# An antibody Fv against a Kangiella CASTOR ACT domain protein

The binder covered a largely acidic surface on a CASTOR ACT domain-containing protein from Kangiella. The heavy chain lay along a loop bearing leucine and methionine and reached a neighbouring acidic turn, while both chains met a short helical stretch.

Target sequence (possibly one domain of the protein): MDKKPHLKLLDAQFDVHRLLSMTDLEDLQGSWFLSSTDEELSLVCEAINRDLLKDTVQKSELGWRAIKVAGPLDFNLTGIIAGISQVLAEAEIPIFVVSTFDTDYVLVKERKLAEALVVLKKAGYVFV

Starting Fv: VH: QVQLQESGPGLVKPSETLSLTCTVSGFLVGLYQLHWVRQAPGKGLEWLGVIYVFGKTNYNTPFTSRLTISVDTSKNQFSLKLSSVTAADTAVYYCARKLSFGSLHWGQGTLVTVSS VL: EIVLTQSPDFQSVTPKEKVTITCRASQSVGSFLHWYQQKPDQSPKLLIKHASKLQSGIPSRFSGSGSGTDFTLTINSLEAEDAATYYCQQSDKLPITFGQGTKLEIK

A model of the two together, with the target as the first chain:
């Protein structure tokens, strides 16, 4: 399929954290993504949680904006992230990707957001 | 319900090693930031140290040469060892789990007396 | 390290009156200051977190305020069971430090 998905820019600013410990997940506000491996605890969450996490964080990359791929993605689809990533890479815009059961989120630094929107729209992506 | 319970000998001889265990329920020790705090009789609270999720520790400066904090994930316990104790180490010892914003959830406390 | 100084060290108070306890930090801790109640032979109990957030299960007569270096714990309409020692704690920087405590007695 060569159909481009619709994209949605989320209103919130996000941060990427490497955690020193698990946090009480019920206290987090807004959207968040948690990854736990043998080597790290990683939390992507809205910037409103910075104070809550201050003594839990080892290091962070602050100030991202999230571009959500609209609608649930079929697991059989190919090339969705590859297409988006290629457009942003050609513009030399670094990304951070989070995938969920239903869809993908492409994060770009706030300072690069305006440029990212321009190049994606020029490539034919529709923002809803 | 999160619970922490300290255990160990109530009496330790000078120059020996004080050894305490904190047994927890309601959470996994391997995933949370865990602290030891003590309180000498009639005195204020003194932070001893912390152990982080992958075993890294940070000890209060006066204790860096004498203190060891460790975790046993198979028993859901963490422990404190304080070597070369003196009467000044007599205190109630608390284990604690860090909460959001950096407040603490405390164990019951156990008195350790250092005396000959 | 950050020194926390509480005032007063001791206060004897009549039931139903308002009590104010202060905590001053030697440098700014933002809002990373917490309040505990400790009764004899008991562990500290969290009352207020992050300067002003009432902990679940704590009576609404307790409140906290302040930021930076100056913080206040207020007990409106004091009750007999509030006789205890109160501590502030900062979490802005290691080592974690506590105020020297404020002992409240009920007349």
């Amino acid at each position: 399929m060569d159909k481009k998905p619709h994209l949605k820019l989320l209103d919130a600013q996000f941060d990427v954290h490497r955690l020193l410990s698990m946090t009480d997940l019920e206290d987090l506000q807004g959207s968040w993504f948690l990854s736990s491996t043998d080597e790290e605890l990683s939390l992507v969450c809205e910037a409103i949680n910075r104070d809550l996490l201050k003594d839990t964080v080892q290091k962070s990359e602050l100030g991202w904006r999230a571009i959500k791929v609209a609608g649930p993605l079929d697991f059989n689809l190919t090339g969705i992230i590859a297409g988006i990533s290629q457009v942003l890479a050609e513009a030399e815009i670094p990304i951070f990707v989070v995938s969920t059961f239903d869809t993908d989120y492409v994060l770009v630094k706030e300072r690069k957001l305006a440029e990212a929107l321009v190049v994606l729209k020029k490539a034919g992506y529709v923002f809803v | 319900q999160v619970q922490l319970q300290e255990s160990g000998p109530g009496l330790v001889k000078p120059s020996e090693t004080l050894s305490l265990t904190c047994t927890v329920s309601g959470f996994l020790v391997g995933l949370y930031q865990l602290h030891w705090v003590r309180q000498a009789p009639g005195k204020g609270l003194e932070w001893l140290g912390v152990i982080y999720v992958f075993g890294k520790t940070n000890y209060n400066t006066p204790f860096t040469s004498r203190l060891t904090i460790s975790v046993d994930t198979s028993k859901n316990q963490f422990s404190l060892k304080l070597s070369s104790v003196t009467a000044a180490d007599t205190a109630v010892y608390y284990c604690a789990r860090k909460l959001s914003f950096g407040s603490l959830h405390w164990g019951q406390g156990t008195l350790v007396t250092v005396s000959s | 390290e950050i020194v926390l100084t509480q005032s007063p060290d001791f206060q004897s108070v009549t039931p139903k009156e308002k009590v104010t306890i202060t905590c001053r930090a030697s440098q700014s801790v933002g809002s990373f200051l917490h309040w505990y109640q400790q009764k004899p032979d008991q562990s500290p109990k969290l009352l207020i977190k992050h300067a002003s957030k009432l902990q679940s299960g704590i009576p609404s007569r307790f409140s906290g305020s302040g930021s930076g270096t100056d913080f206040t714990l207020t007990i409106n309409s004091l009750e007999a069971e509030d006789a205890a020692t109160y501590y502030c704690q900062q979490s802005d920087k290691l080592p974690i430090t506590f105020g020297q405590g404020t002992k409240l007695e009920i007349k």

Binding was never measured, and all structures and outcomes here are computational predictions. Binder residues carry H: or L: for the heavy or light chain, and target residues have no prefix. Numbering is sequential along each chain and follows no antibody scheme.

## The D51 helix and the L20 to D24 loop

Trial 1 made L:F32Y in CDR-L1, where the phenylalanine rested against D51 and K54. The swap was predicted to be neutral and was not kept. The tyrosine preserved those contacts and hydrogen-bonded to the side chain and backbone of D51, perhaps only replacing bonds otherwise made with water.

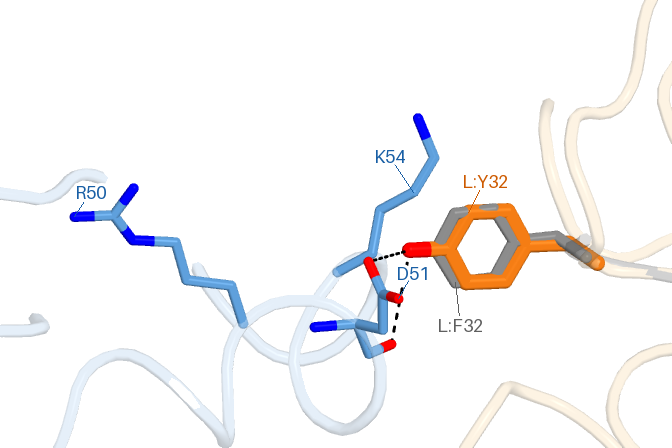
L:F32Y beside R50, D51 and K54, with the old side chain in gray, the new one in orange and target residues in blue. Here and below, any dashes link polar atoms that lie close in one sampled model; the text follows the consensus of the predictions, so the two can differ.

Trial 2 combined H:Y32Q/H:G102P/L:S91M. H:Y32 lay against M22, while H:G102 and L:S91 only grazed D55. The set was predicted to weaken binding, and the complex could not be modelled reliably. Losing the ring beside M22 or stiffening CDR-H3 with proline could have contributed, but no swap was isolated.

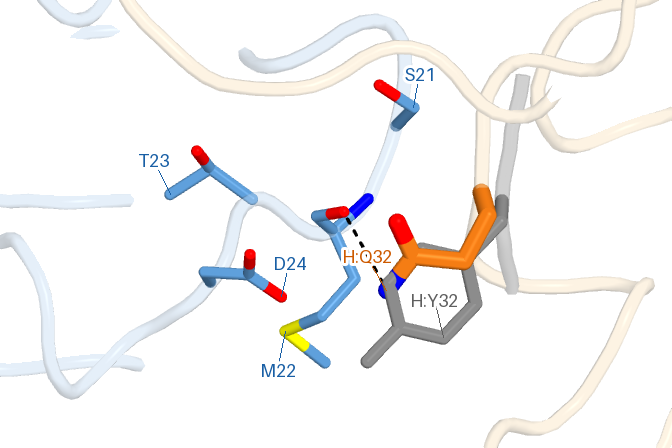
H:Y32Q with S21, M22, T23 and D24.

In trial 3, H:S100I replaced a CDR-H3 serine that hydrogen-bonded to D27 and touched L52. The result was a large predicted loss, with no dependable placement of the Fv. Isoleucine has no hydroxyl to offer D27, and its branched side chain probably crowded this polar spot.

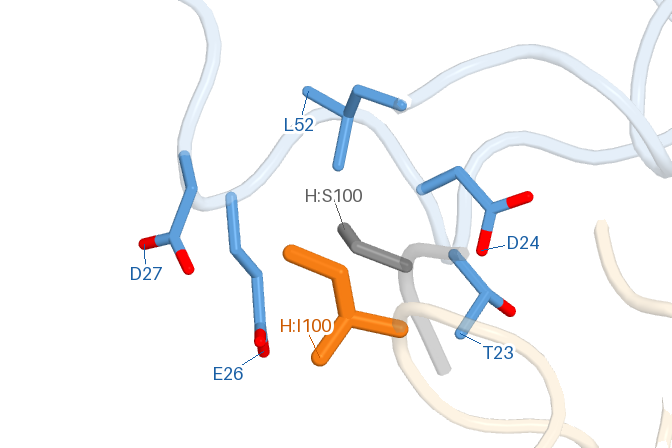
H:S100I among T23, D24, E26, D27 and L52.

Trial 4 tested H:Q33Y in CDR-H1, where the glutamine hydrogen-bonded to the backbone of D55. This was predicted to destabilize the complex. The model was too uncertain to show new contacts, though an aromatic ring may have been too bulky for the space.

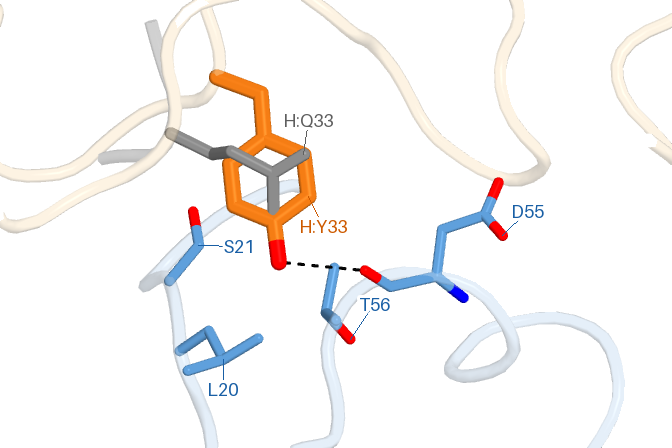
H:Q33Y near L20, S21, D55 and T56.

## The heavy-chain loops and their supporting residues

Trial 5 made H:L34H at a position with no lasting target contact. Predicted binding was essentially unchanged, so the starting Fv remained the working design. The histidine also stayed off the target, but nearby contacts shifted. H:Q33 traded its bond to D55 for one to S21, H:S100 gained a bond to D24, and H:L31 lost its packing against M22. These changes may have cancelled out.

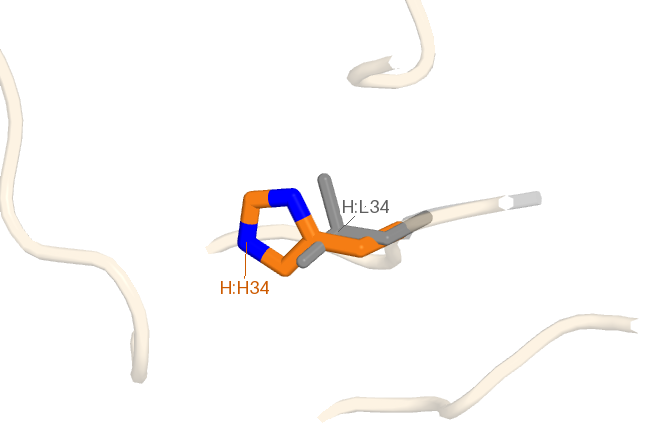
H:L34H, with no target residue near enough to draw.

Trial 6 introduced H:L34N/H:K56L/H:F101Y. Neither H:L34 nor H:K56 touched the target consistently, whereas H:F101 lay against D51 and L52 and shared a backbone hydrogen bond with L52. Together the swaps were predicted to strengthen binding, and this became the working design.

H:Y101 kept the phenylalanine's contacts, H:N34 remained off the target, H:L56 brushed L20 and Q58, and H:Q33 settled against S21. Leucine may suit the neighbourhood of L20 better than lysine does, but the gain could not be assigned to one swap.

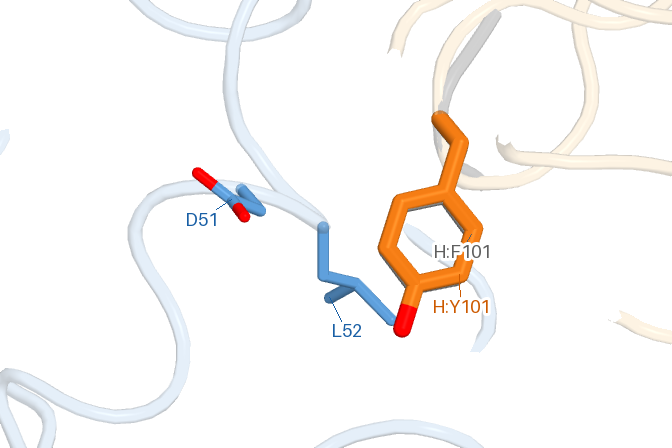
H:F101Y against D51 and L52.

Trial 7 applied H:Q33E/H:Y52I/L:D92R. H:Q33 had been hydrogen-bonded to S21 and the D55 backbone, H:Y52 rested on L20, and L:D92 formed a salt bridge with K54. The combination was predicted to be strongly deleterious and gave no trustworthy structure. Possible causes included a negative charge near D55, a positive charge near K54 and the loss of the ring on L20.

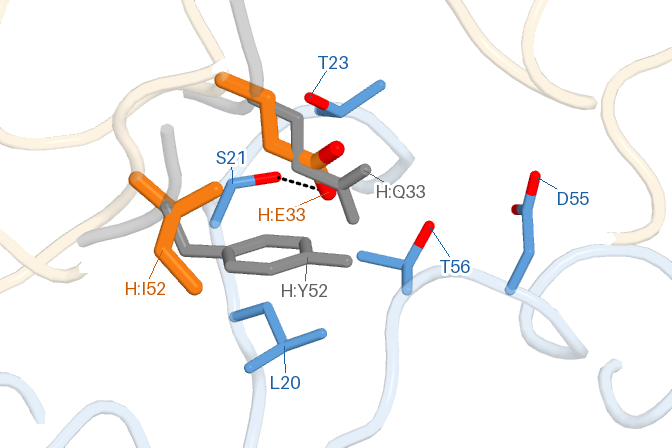
H:Q33E/H:Y52I with L20, S21, T23, D55 and T56.

Trial 8 repeated L:F32Y on the new working design, where the phenylalanine still met D51 and K54. It was predicted to leave binding about the same and was set aside. The tyrosine bonded to the D51 backbone, while H:K98 reached T23 and took over the D24 salt bridge from H:R97. An extra hydrogen bond at this position again seemed to add little.

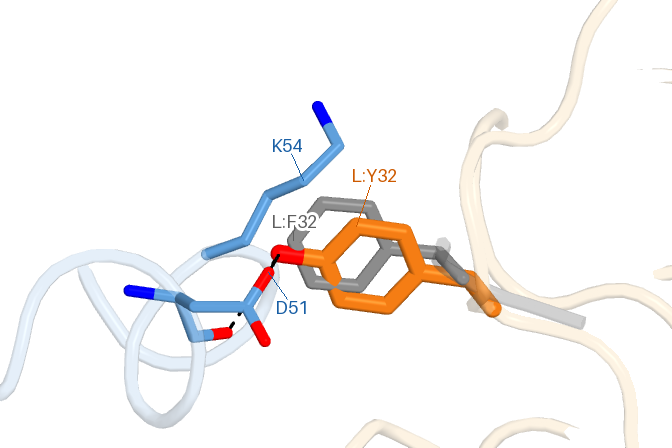
L:F32Y next to D51 and K54.

In trial 9, H:Q33A shortened the glutamine that spanned S21 and the D55 backbone. The swap was predicted to boost binding and was carried forward. Alanine made only faint contact with S21, and H:L31 lost its packing on M22, so the contacts did not explain the gain. Taken with the tyrosine result, it suggested that a small side chain fitted here better than a larger one, even one that made hydrogen bonds.

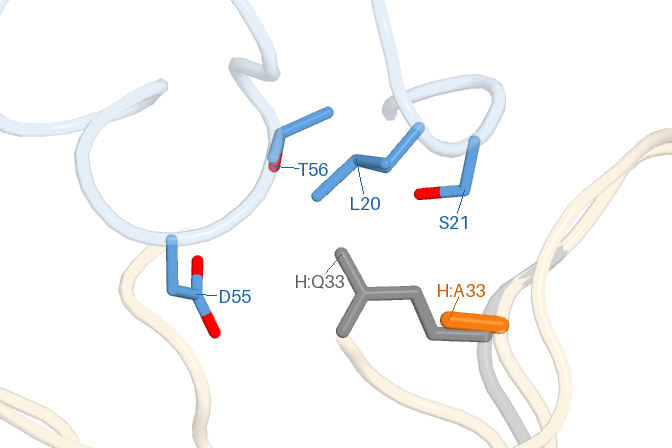
H:Q33A near L20, S21, D55 and T56.

Trial 10 made L:V29I at a CDR-L1 position without steady target contact. There was neither a predicted gain nor a predicted loss, and valine stayed. Isoleucine did not engage the target either, which probably explained the indifference.

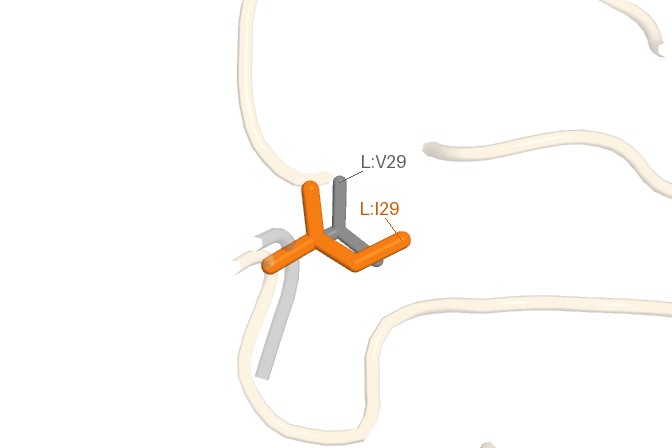
L:V29I, with no target residue within drawing range.

## CDR-H3 and the acidic patch at D24 and D27

Trial 11 combined H:F54L/H:S100Y/L:S91D. H:F54 covered the turn of D38, E39 and E40, H:S100 bonded to D27 and touched L52, and L:S91 sat just within reach of D55. The set was predicted to diminish binding sharply, leaving no reliable arrangement to inspect. Bulk at H:100 was a plausible cause, given trial 3, but a smaller cover for the turn or an added acid near D55 could also have mattered.

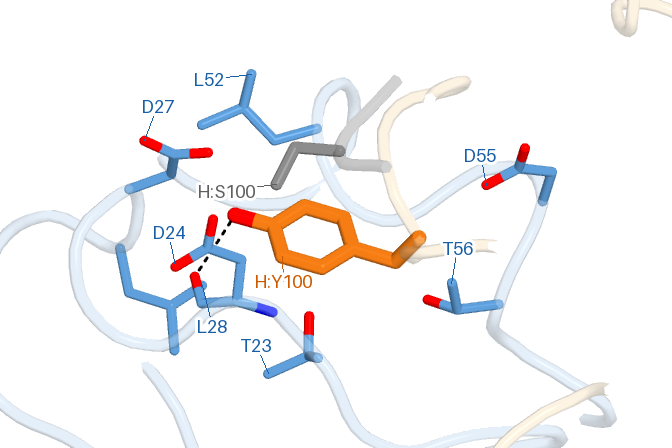
H:S100Y among T23, D24, D27, L52 and D55.

Trial 12 tested H:R97Y, replacing an arginine that formed a salt bridge with D24. The swap was predicted to be deleterious. Tyrosine found no lasting partner, and the H:Y101 backbone bond to L52 disappeared, along with the packing of H:S100 on L52 and L:H50 on D51. The arginine probably both complemented the acidic patch and helped position CDR-H3.

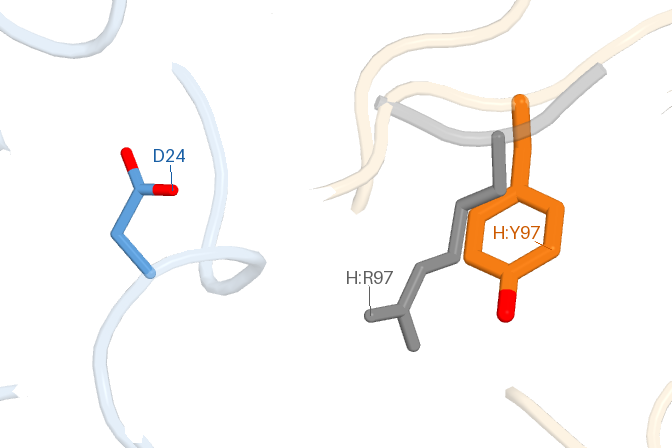
H:R97Y beside D24.

Trial 13 made the reversion H:Y101F, where tyrosine lay against D51 and L52 and bonded to L52 through its backbone. This was predicted to be neutral, and the working design kept tyrosine. Phenylalanine held the ring contacts but lost the backbone bond. H:S100 and L:H50 lost some packing, while new hydrogen bonds joined H:S100 to D24 and H:G102 to D55. The hydroxyl thus appeared dispensable, making it a less likely source of the gain in trial 6.

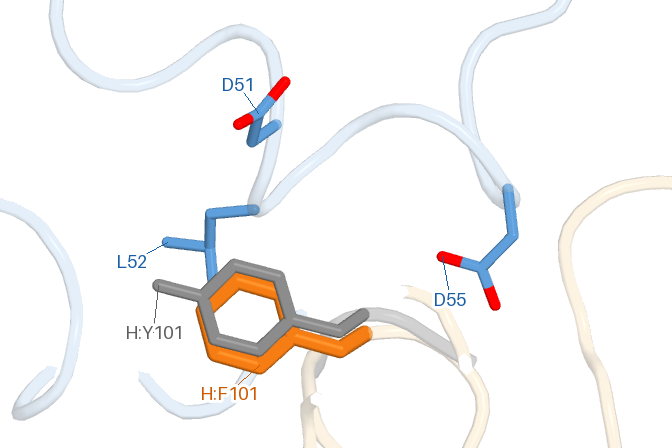
H:Y101F with D51, L52 and D55.

In trial 14, H:L99G removed a CDR-H3 side chain that only skimmed D24. It brought a large predicted gain and entered the working design. Glycine itself had just slight contact with T23 and D24. Elsewhere, H:Y32 now pressed against T23 and bonded to its backbone, and H:Y52 reached T56, although L:D92 lost its salt bridge with K54. Less bulk, or the backbone freedom of glycine, may have let the heavy chain seat more closely.

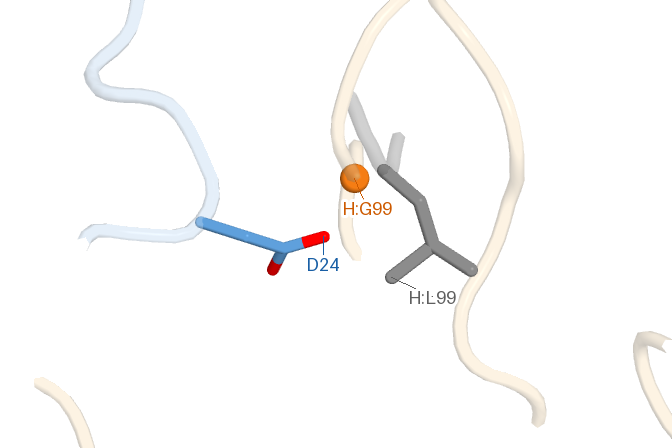
H:L99G next to D24.

## The M22 loop, the acidic turn and L52

Trial 15 introduced H:L31Q/H:A33L/H:Y101V. The backbones of H:L31 and H:A33 had bonded to M22 and S21 respectively, and H:Y101 lay on D51 and L52. These swaps were predicted to destabilize the complex severely, and no well-defined binding mode emerged. Renewed bulk at H:33 and loss of the ring at H:101 were both plausible causes, though they were not separated.

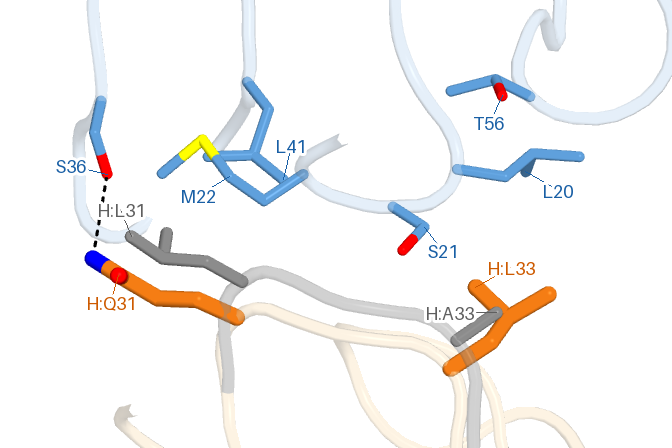
H:L31Q/H:A33L with L20, S21, M22, S36, L41 and T56.

Trial 16 applied H:F54Y/H:S100R/H:Y101A. H:F54 covered D38 to E40, H:S100 by then hydrogen-bonded to T23, D24 and D27, and H:Y101 met D51 and L52. The combination was predicted to weaken binding greatly.

H:Y54 added bonds to the backbone of T37 and E40, and H:R100 formed a salt bridge with D27. However, the serine's bonds to T23 and D24 were gone, H:A101 scarcely reached L52 and D55, H:Y32 lost its bond to T23, and H:Y52 left T56. The new polar contacts apparently could not make up for a poorer fit around CDR-H3, although no single swap could be blamed.

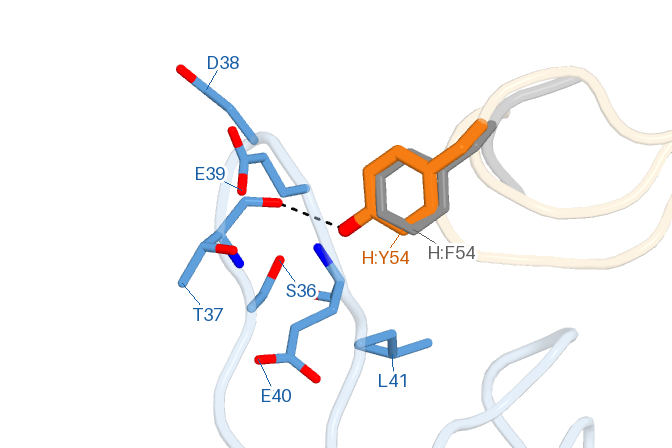
H:F54Y against the target stretch from S36 to L41.

## The interface as a whole

The best design came from trial 14 and carried H:Q33A/H:L34N/H:K56L/H:L99G/H:F101Y, with the light chain unchanged. It was predicted to bind far more strongly than the starting Fv.

Final Fv: VH: QVQLQESGPGLVKPSETLSLTCTVSGFLVGLYANHWVRQAPGKGLEWLGVIYVFGLTNYNTPFTSRLTISVDTSKNQFSLKLSSVTAADTAVYYCARKGSYGSLHWGQGTLVTVSS VL: EIVLTQSPDFQSVTPKEKVTITCRASQSVGSFLHWYQQKPDQSPKLLIKHASKLQSGIPSRFSGSGSGTDFTLTINSLEAEDAATYYCQQSDKLPITFGQGTKLEIK

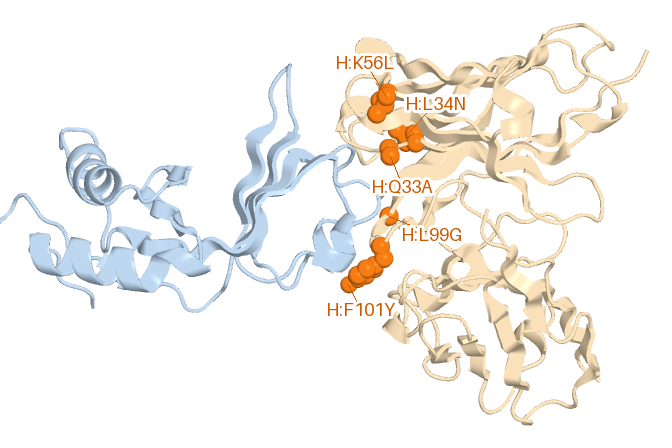
The final complex, with the target in pale blue, the binder in pale orange and side chains that differ from the start as orange spheres.

The predictions favored a heavy chain seated closely along L20 to D24, held by backbone hydrogen bonds from H:V53 to L20, H:A33 to S21 and H:L31 to M22. Aromatic or nonpolar side chains surrounded these bonds, with H:Y32 on M22 and T23, H:Y52 and H:L56 on L20, and H:F54 on the acidic turn. These side chains were changed only in combinations, so their individual worth remained uncertain.

In CDR-H3, the predictions favored arginine at H:97 for D24, a small hydroxyl side chain at H:100 for T23, D24 and D27, and either tyrosine or phenylalanine at H:101 for D51 and L52. H:K98 and L:K49 supplied further positive charge opposite D55 and D27. L:H50 bonded to D51, and either ring served at L:32.

The clearest predicted gains came from smaller residues, alanine at H:33 and glycine at H:99. The predictions argued against bulk at H:33 or H:100, against giving up the arginine at H:97 and, less directly, against removing the ring at H:101.